# Substitutions in a minibinder against a bacterial DUF507 family protein

The target was a bacterial protein of the DUF507 family, possibly a single domain of it. Its site combined short helical segments with loops rich in acidic side chains, and the binder was a helical minibinder of 63 residues.

Target sequence: MRLYQKKIPVIAQEIVKRLTTEDDIETRNGPEVQLDIESVLNEYIRLEREITDKAREHLKNTGLSFEHFGRVKRAKAEERDFAMGEEGIRYMSTQMLEILMQSTHVDEIYSDDREIRSKLEAVLQKYMTLDEEIEEEVRKRLKNLEEGSSAWDIEYKKMLLRMKSKYQLE

Starting binder sequence: SASNLTRAEVLRRLRQLARRYVELPSEDERYERKEAFFARHSHALPRDEFDFVFEALARRAAQ

Backbone model:
């Protein structure tokens, strides 16, 4: 589960369109509300990158091998109350609701917090499960090869890279 | 129409309304938006509390 920076504009646009079409918010400047939402998503990527870099620096400074990276990264995230994965979706939806309430471009918010967060999270989940969907499709296309074989591993990696490039995920 | 918002949610929405209220172009539009808000949320805030809190928030927003 991953938030791709190249998908931030389309995610934010879809959020604003959904919230306005479904009468959750009132705005006279939808493009500016989109930029407010984008700022939350860009900050999330910036924080995740900073935490990643601090975890790498910690391994370097302490002489720990890379096998400890996941544990160290999780510890660094906890120090900052930063959530990743599924919990990261709730983290971001909470921040997006907050910016909608503070934005000078949002004239009124009509629906309750739970309803708005549910819609924000639905859009995030749609775009953050692309890796899992791509992996599943690749496995279907390679079902004629024995999984775990050398031929399967080679074709799997080739197909995965091709599909990620095709969908412009990086 | 009546809303499902909790008291805490109503108070957060009221802060947003107070910030935008001073930017509305006419006294009639300001009055109408304030009263529509109260009508939607009167279950969570009685009239006297609404008027008191709104005036305090609007004064703070205007400086």

Nothing was measured in a laboratory: every structure and outcome here was computed. Each variant was compared with the parent sequence, meaning the best design up to that point.

## Asparagine 4 to serine

Binder Asn4, in the opening loop, only grazed target Asp112. With serine included, the binder was predicted to track the parent sequence closely. Ser4 made no lasting contact, and binder Gln16 lost its hydrogen bond to the target Ile109 backbone. Position 4 seemed peripheral, and asparagine stayed.

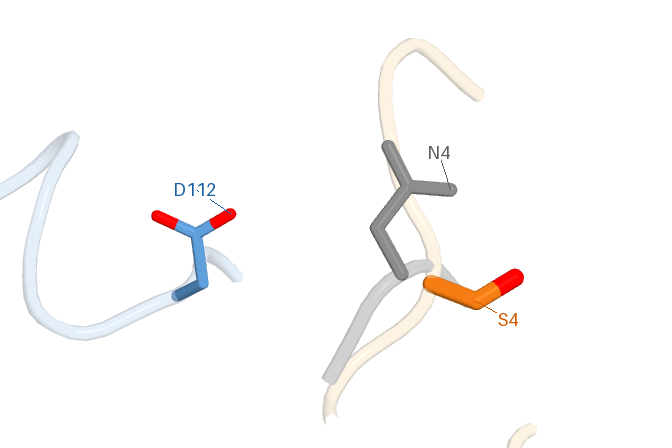
Asparagine 4 to serine near target Asp112, with the old side chain gray, the new one orange and target residues blue. Here and below, any dashes link polar atoms that lie close in one sampled model; only those that persist from model to model count as bonds in the text.

## Glutamate 9 to glutamine and glutamine 16 to leucine

In binder helix 1, Glu9 lay against target Asp112 and Asp113 despite their like charge, hydrogen bonding to the Asp113 backbone. Gln16 bonded to the backbone of target Leu100, Val106 and Ile109. The pair was likely a setback for predicted binding, and the variant could not be placed reliably. Leucine's side chain cannot hydrogen bond, though either substitution could have been responsible.

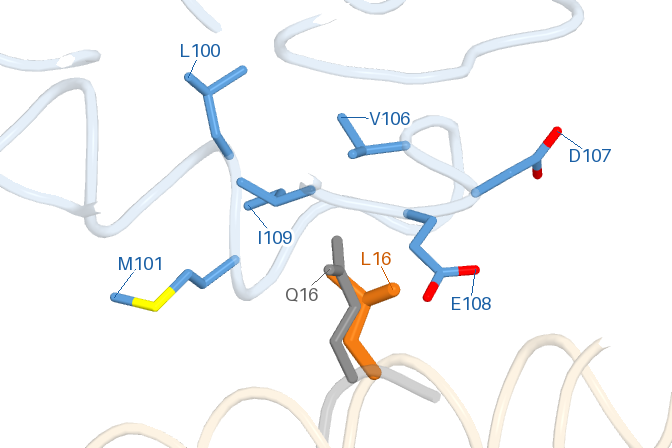
Glutamine 16 to leucine beside target Leu100, Met101, Val106 and Ile109.

## Glutamine 16 to histidine

Besides its backbone bonds, binder Gln16 rested against target Met101 and Ile109. Carrying histidine, the binder was improved in predicted binding, and this became the parent sequence.

His16 bonded to the backbone of target Met101 and Val106 and nestled against Val106 and Ile109. Binder Arg12 gained a salt bridge to target Glu98, while binder Arg13 lost its bond to Ile109. A flat, polar ring probably suited a spot that mixes backbone groups with hydrophobic side chains.

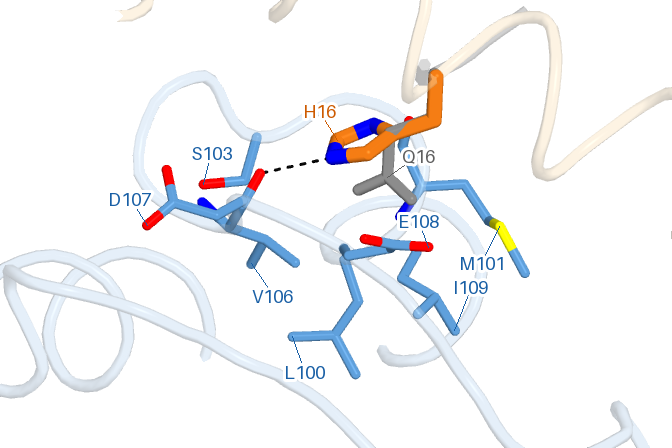
Glutamine 16 to histidine among target Leu100, Met101, Val106 and Ile109.

## Histidine 16 to proline and phenylalanine 54 to lysine

Binder His16 bonded to target Met101 and Val106, whereas Phe54, in helix 3, had no regular target contact. With both substitutions, predicted affinity fell sharply, and no dependable binding arrangement emerged. Proline could have kinked helix 1, or lysine could have disturbed the fold; their effects were not separated.

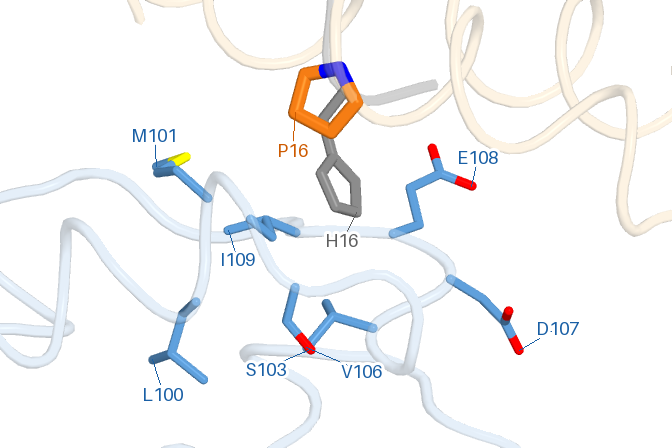
Histidine 16 to proline, overlaid on the parent pose near target Met101, Val106 and Ile109.

## Phenylalanine 37 to leucine

Binder Phe37, in helix 2, just brushed target Glu108. Set against the parent sequence, the leucine variant was far inferior in computed binding, and its position was uncertain. So faint a contact did not explain this. The ring may have supported the binder's own helices.

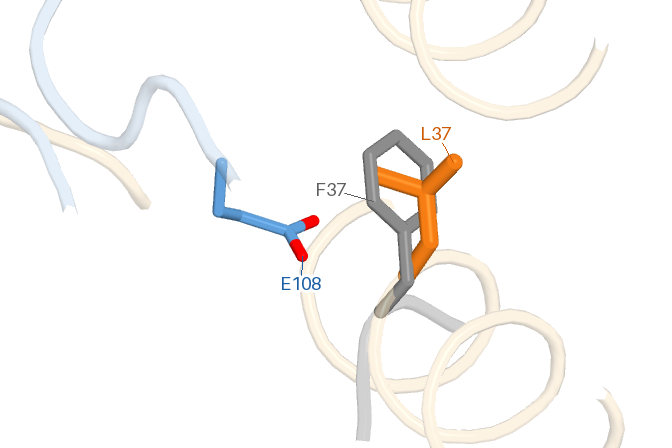
Phenylalanine 37 to leucine near target Glu108.

## Arginine 33 to phenylalanine

From helix 2, binder Arg33 formed salt bridges with target Glu26 and Glu108. Bearing phenylalanine, the binder was predicted to bind much less strongly, with no reliable placement. A neutral ring presumably could not replace a long, positive side chain between these acids.

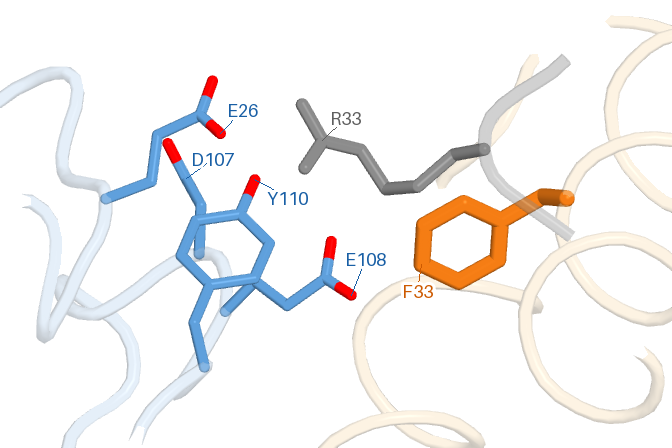
Arginine 33 to phenylalanine near target Glu26 and Glu108.

## Glutamate 9 to leucine and leucine 17 to isoleucine

Binder Glu9 bonded to the target Asp113 backbone, and Leu17, also in helix 1, lightly met target Glu108. With this pair included, the binder was expected to underperform the parent sequence badly, and its orientation was unresolved. Leucine removed a hydrogen bonding group and isoleucine is less comfortable in helices, so either could have contributed.

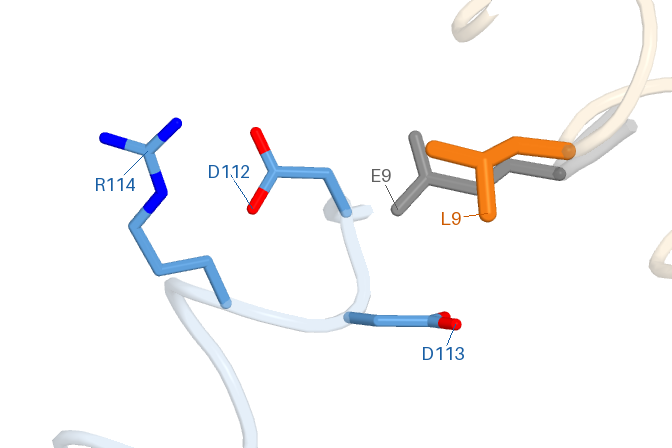
Glutamate 9 to leucine, overlaid on the parent pose beside target Asp112, Asp113 and Arg114.

## Glutamate 9 to tyrosine

Binder Glu9 sat close against target Asp112 and Asp113. Tyrosine was likely a major setback for predicted binding, leaving no trustworthy complex. Removing the like charge was evidently not enough, and the bulky ring probably could not reproduce glutamate's fit against the backbone.

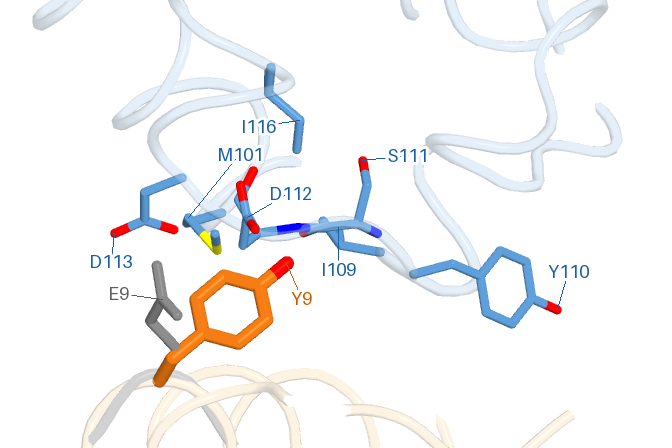
Glutamate 9 to tyrosine, overlaid on the parent pose near target Ser111, Asp112 and Asp113.

## Glutamate 23 to glutamine and leucine 24 to tyrosine

Binder Glu23, ending helix 1, had no persistent target contact, and Leu24, in the following loop, skimmed target Arg28. Carrying both substitutions, the binder was greatly improved in predicted binding and became the parent sequence.

Gln23 settled against target Thr104, while Tyr24 lay on target Asp107 and bonded to its backbone. Binder Arg13 also reached target Met101, and binder Pro25 met Arg28. The pair seemingly extended the interface while removing a negative charge near an acidic loop, but neither could be credited alone.

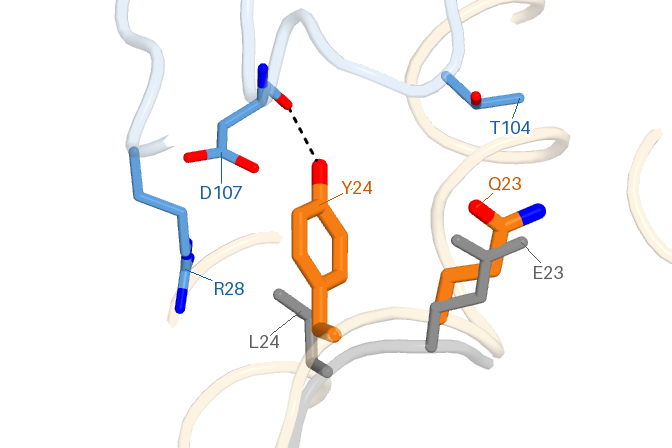
Glutamate 23 to glutamine and leucine 24 to tyrosine beside target Arg28, Thr104 and Asp107.

## Glutamine 23 to alanine and tyrosine 24 to leucine

Binder Gln23 touched target Thr104, and Tyr24 engaged target Asp107. With alanine and leucine, computed affinity fell. Ala23 had no steady partner, Leu24 only grazed target Arg28 and Asp107, and binder Arg20 lost a bond to the target Val106 backbone. This supported a role for polar side chains here, again without separating the positions.

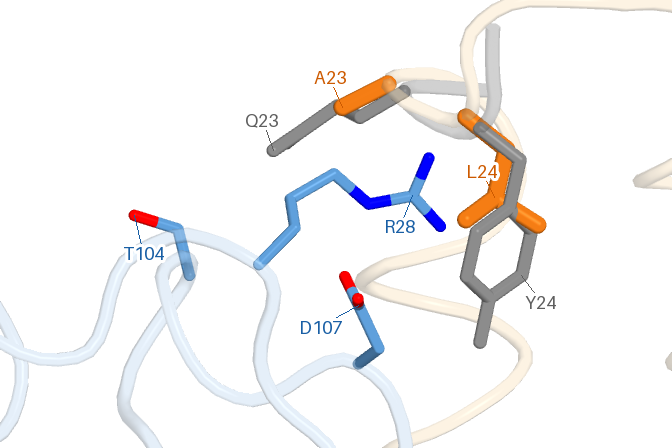
Glutamine 23 to alanine and tyrosine 24 to leucine near target Arg28, Thr104 and Asp107.

## Glutamate 9 to lysine

Binder Glu9 faced the negative charges of target Asp112 and Asp113. Compared with the parent sequence, the lysine variant proved inferior in modelled binding. Lys9 formed a salt bridge with Asp112 but lacked the Asp113 backbone bond, and binder Arg13 lost contact with target Met101 and Ile109. Local fit apparently mattered more than complementary charge.

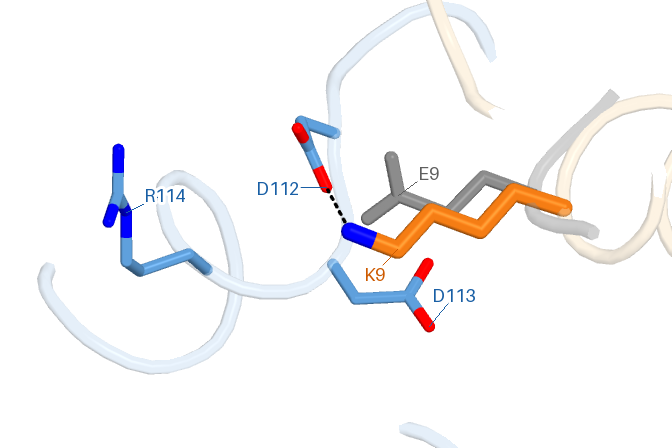
Glutamate 9 to lysine beside target Asp112, Asp113 and Arg114.

## Leucine 5 to phenylalanine and glutamate 9 to tyrosine

Binder Leu5, in the opening loop, leaned on target Asp112, and Glu9 bonded to target Asp113. Bearing both aromatic substitutions, the binder was predicted to bind far less strongly and could not be positioned with confidence. Tyr9 alone had fared similarly, so little could be inferred about Phe5.

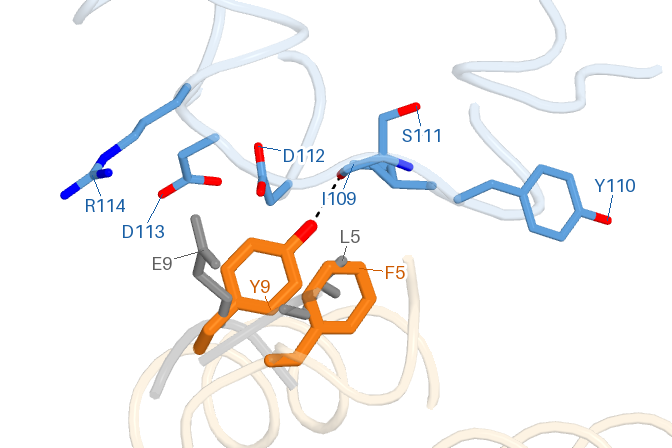
Leucine 5 to phenylalanine and glutamate 9 to tyrosine near target Ser111, Asp112 and Asp113.

## Arginine 13 to glutamate and histidine 16 to arginine

In helix 1, binder Arg13 formed a salt bridge with target Asp113 and bonded to the target Ser111 backbone. Both it and His16 touched target Met101 and Ile109. With these substitutions included, the binder was expected to fall far short of the parent sequence, and its placement was doubtful. Glu13 might have repelled Asp113, and Arg16 might have crowded the histidine's niche.

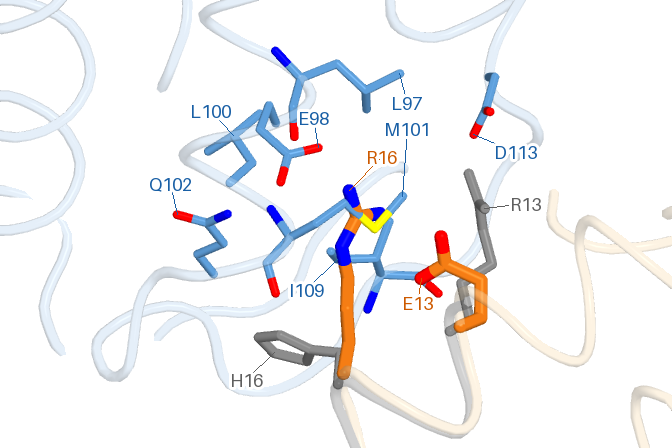
Arginine 13 to glutamate and histidine 16 to arginine, overlaid on the parent pose near target Met101, Ile109 and Asp113.

## Histidine 16 to serine

The ring of binder His16 lay against target Met101, Val106 and Ile109. Serine was likely a setback for computed binding. Ser16 kept only the bond to the Met101 backbone, suggesting that the position needed enough bulk to fill the space as well as polarity.

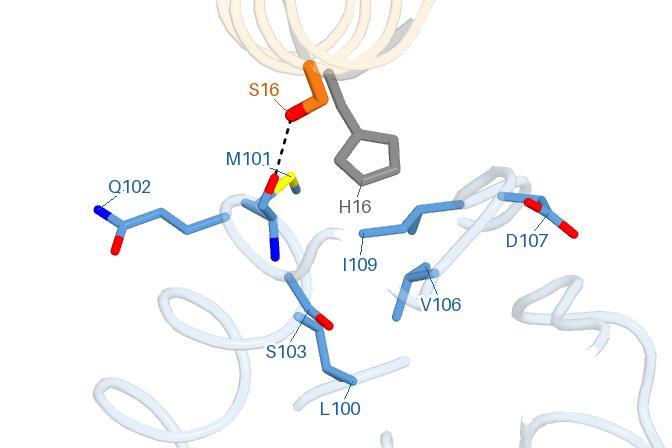
Histidine 16 to serine among target Met101, Val106 and Ile109.

## Leucine 5 to methionine and arginine 40 to phenylalanine

Binder Leu5 touched target Asp112, while Arg40, in helix 2, paired with target Glu108 and rested on target Tyr110. Carrying this pair, the binder was impaired in predicted binding. Met5 reached target Ser111 as well as Asp112, and the binder Ser1 backbone bonded to target Glu115. Phe40 lost the salt bridge and scarcely met Tyr110. These mixed changes did not identify a cause.

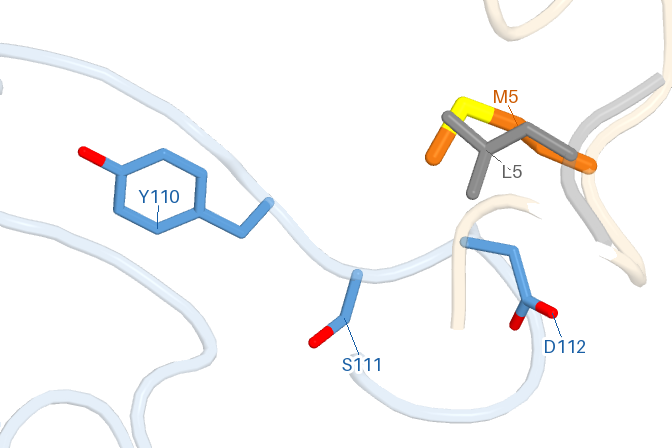
Leucine 5 to methionine beside target Tyr110, Ser111 and Asp112.

## Arginine 20 to valine

Binder Arg20, in helix 1, formed a salt bridge with target Asp107 and bonded to the backbone of target Thr104 and Val106, but lay near the like charge of target Arg28. With valine, predicted affinity rose, and this variant became the parent sequence.

Val20 kept only a close contact with Thr104, while binder Gln23 gained a bond to the Thr104 backbone. The compact side chain may have relieved repulsion and let its neighbor settle.

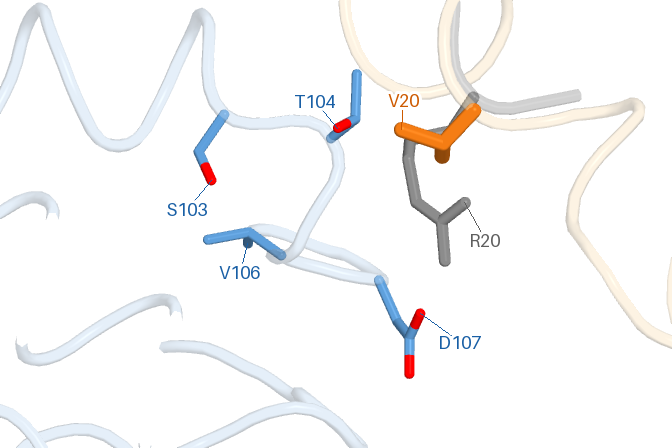
Arginine 20 to valine near target Thr104, Val106 and Asp107.

## Glutamate 9 to aspartate

Binder Glu9 still reached the target Asp113 backbone. Against the parent sequence, the aspartate variant was inferior in predicted binding. Asp9 retained the like charge but lost that bond. Binder Arg12 lost its salt bridge to target Glu98, and both Arg12 and Arg13 lost contact with target Met101. Glutamate's extra length probably helped seat the helix.

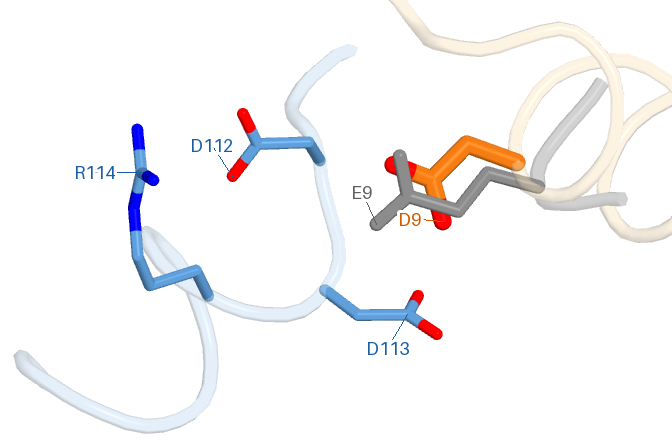
Glutamate 9 to aspartate beside target Asp112, Asp113 and Arg114.

## Arginine 19 to tyrosine and arginine 40 to threonine

Binder Arg19, in helix 1, bonded to the target Met101 backbone and touched target Thr104; Arg40 engaged target Glu108 and Tyr110. Bearing both substitutions, the binder was predicted to bind with essentially unchanged strength, so the parent sequence stayed. Tyr19 kept the Thr104 contact, and Thr40 had no lasting partner. Neither arginine appeared essential, although opposing effects could have cancelled.

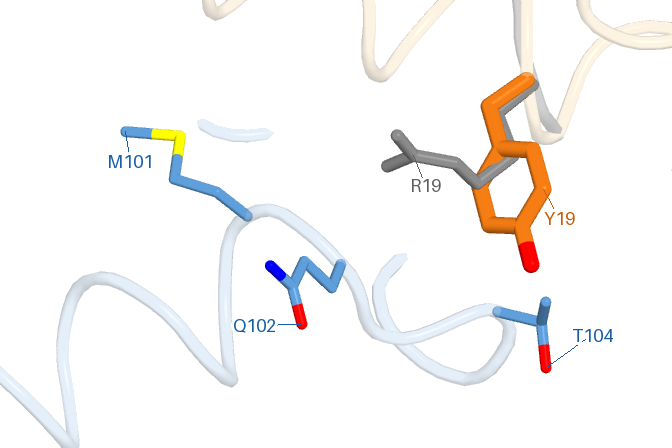
Arginine 19 to tyrosine near target Met101, Gln102 and Thr104.

## Arginine 33 to histidine

Binder Arg33 bridged target Glu26 and Glu108, close to the like charge of target Arg28. With histidine included, the binder was expected to underperform the parent sequence. His33 merely brushed Glu108. Binder Tyr24 traded target Asp107 for Arg28, which binder Pro25 no longer touched. Like phenylalanine, histidine probably lacked the necessary reach and charge.

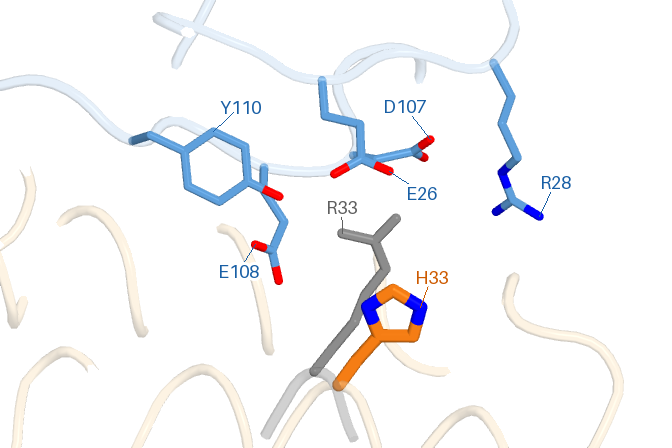
Arginine 33 to histidine near target Glu26, Arg28 and Glu108.

## The resulting design and what the target asks of a binder

The best design carried glutamine 16 to histidine, arginine 20 to valine, glutamate 23 to glutamine and leucine 24 to tyrosine. Its predicted binding was far better than that of the starting binder, and its interface was modelled with confidence.

Final binder sequence: SASNLTRAEVLRRLRHLARVYVQYPSEDERYERKEAFFARHSHALPRDEFDFVFEALARRAAQ

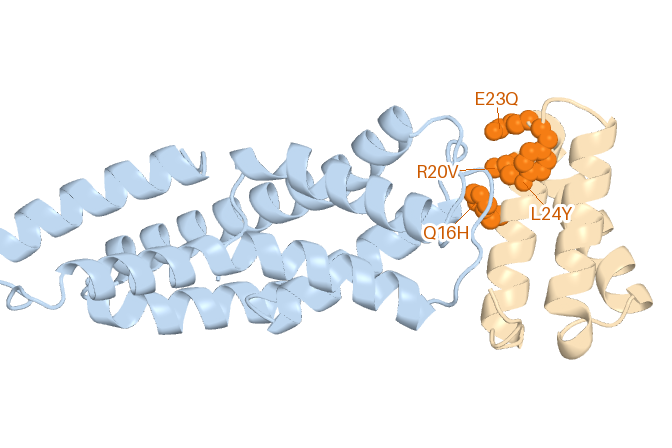
The final complex, with the target pale blue, the binder pale orange and side chains that differ from the start as orange spheres.

The predictions favored a binder whose first helix hydrogen bonded to the target's exposed backbone. Position 9 did best as glutamate, reaching target Asp113 despite the like charge, while binder Arg12 and Arg13 supplied nearby salt bridges. Position 16 suited histidine, polar yet large enough to lie against target Met101, Val106 and Ile109. Compact Val20 and the polar pair Gln23 and Tyr24 covered target Thr104 and Asp107. In helix 2, the predictions favored a long, positive side chain at 33, between target Glu26 and Glu108, and phenylalanine at 37, perhaps for the fold. Positions 4, 19 and 40 appeared more tolerant.

The predictions argued against shortening, enlarging or reversing the charge of Glu9, shrinking His16, and replacing Arg33 with a ring. They also cautioned against designing by charge alone, since one variant gained a salt bridge and fared worse, while another gave one up and fared better.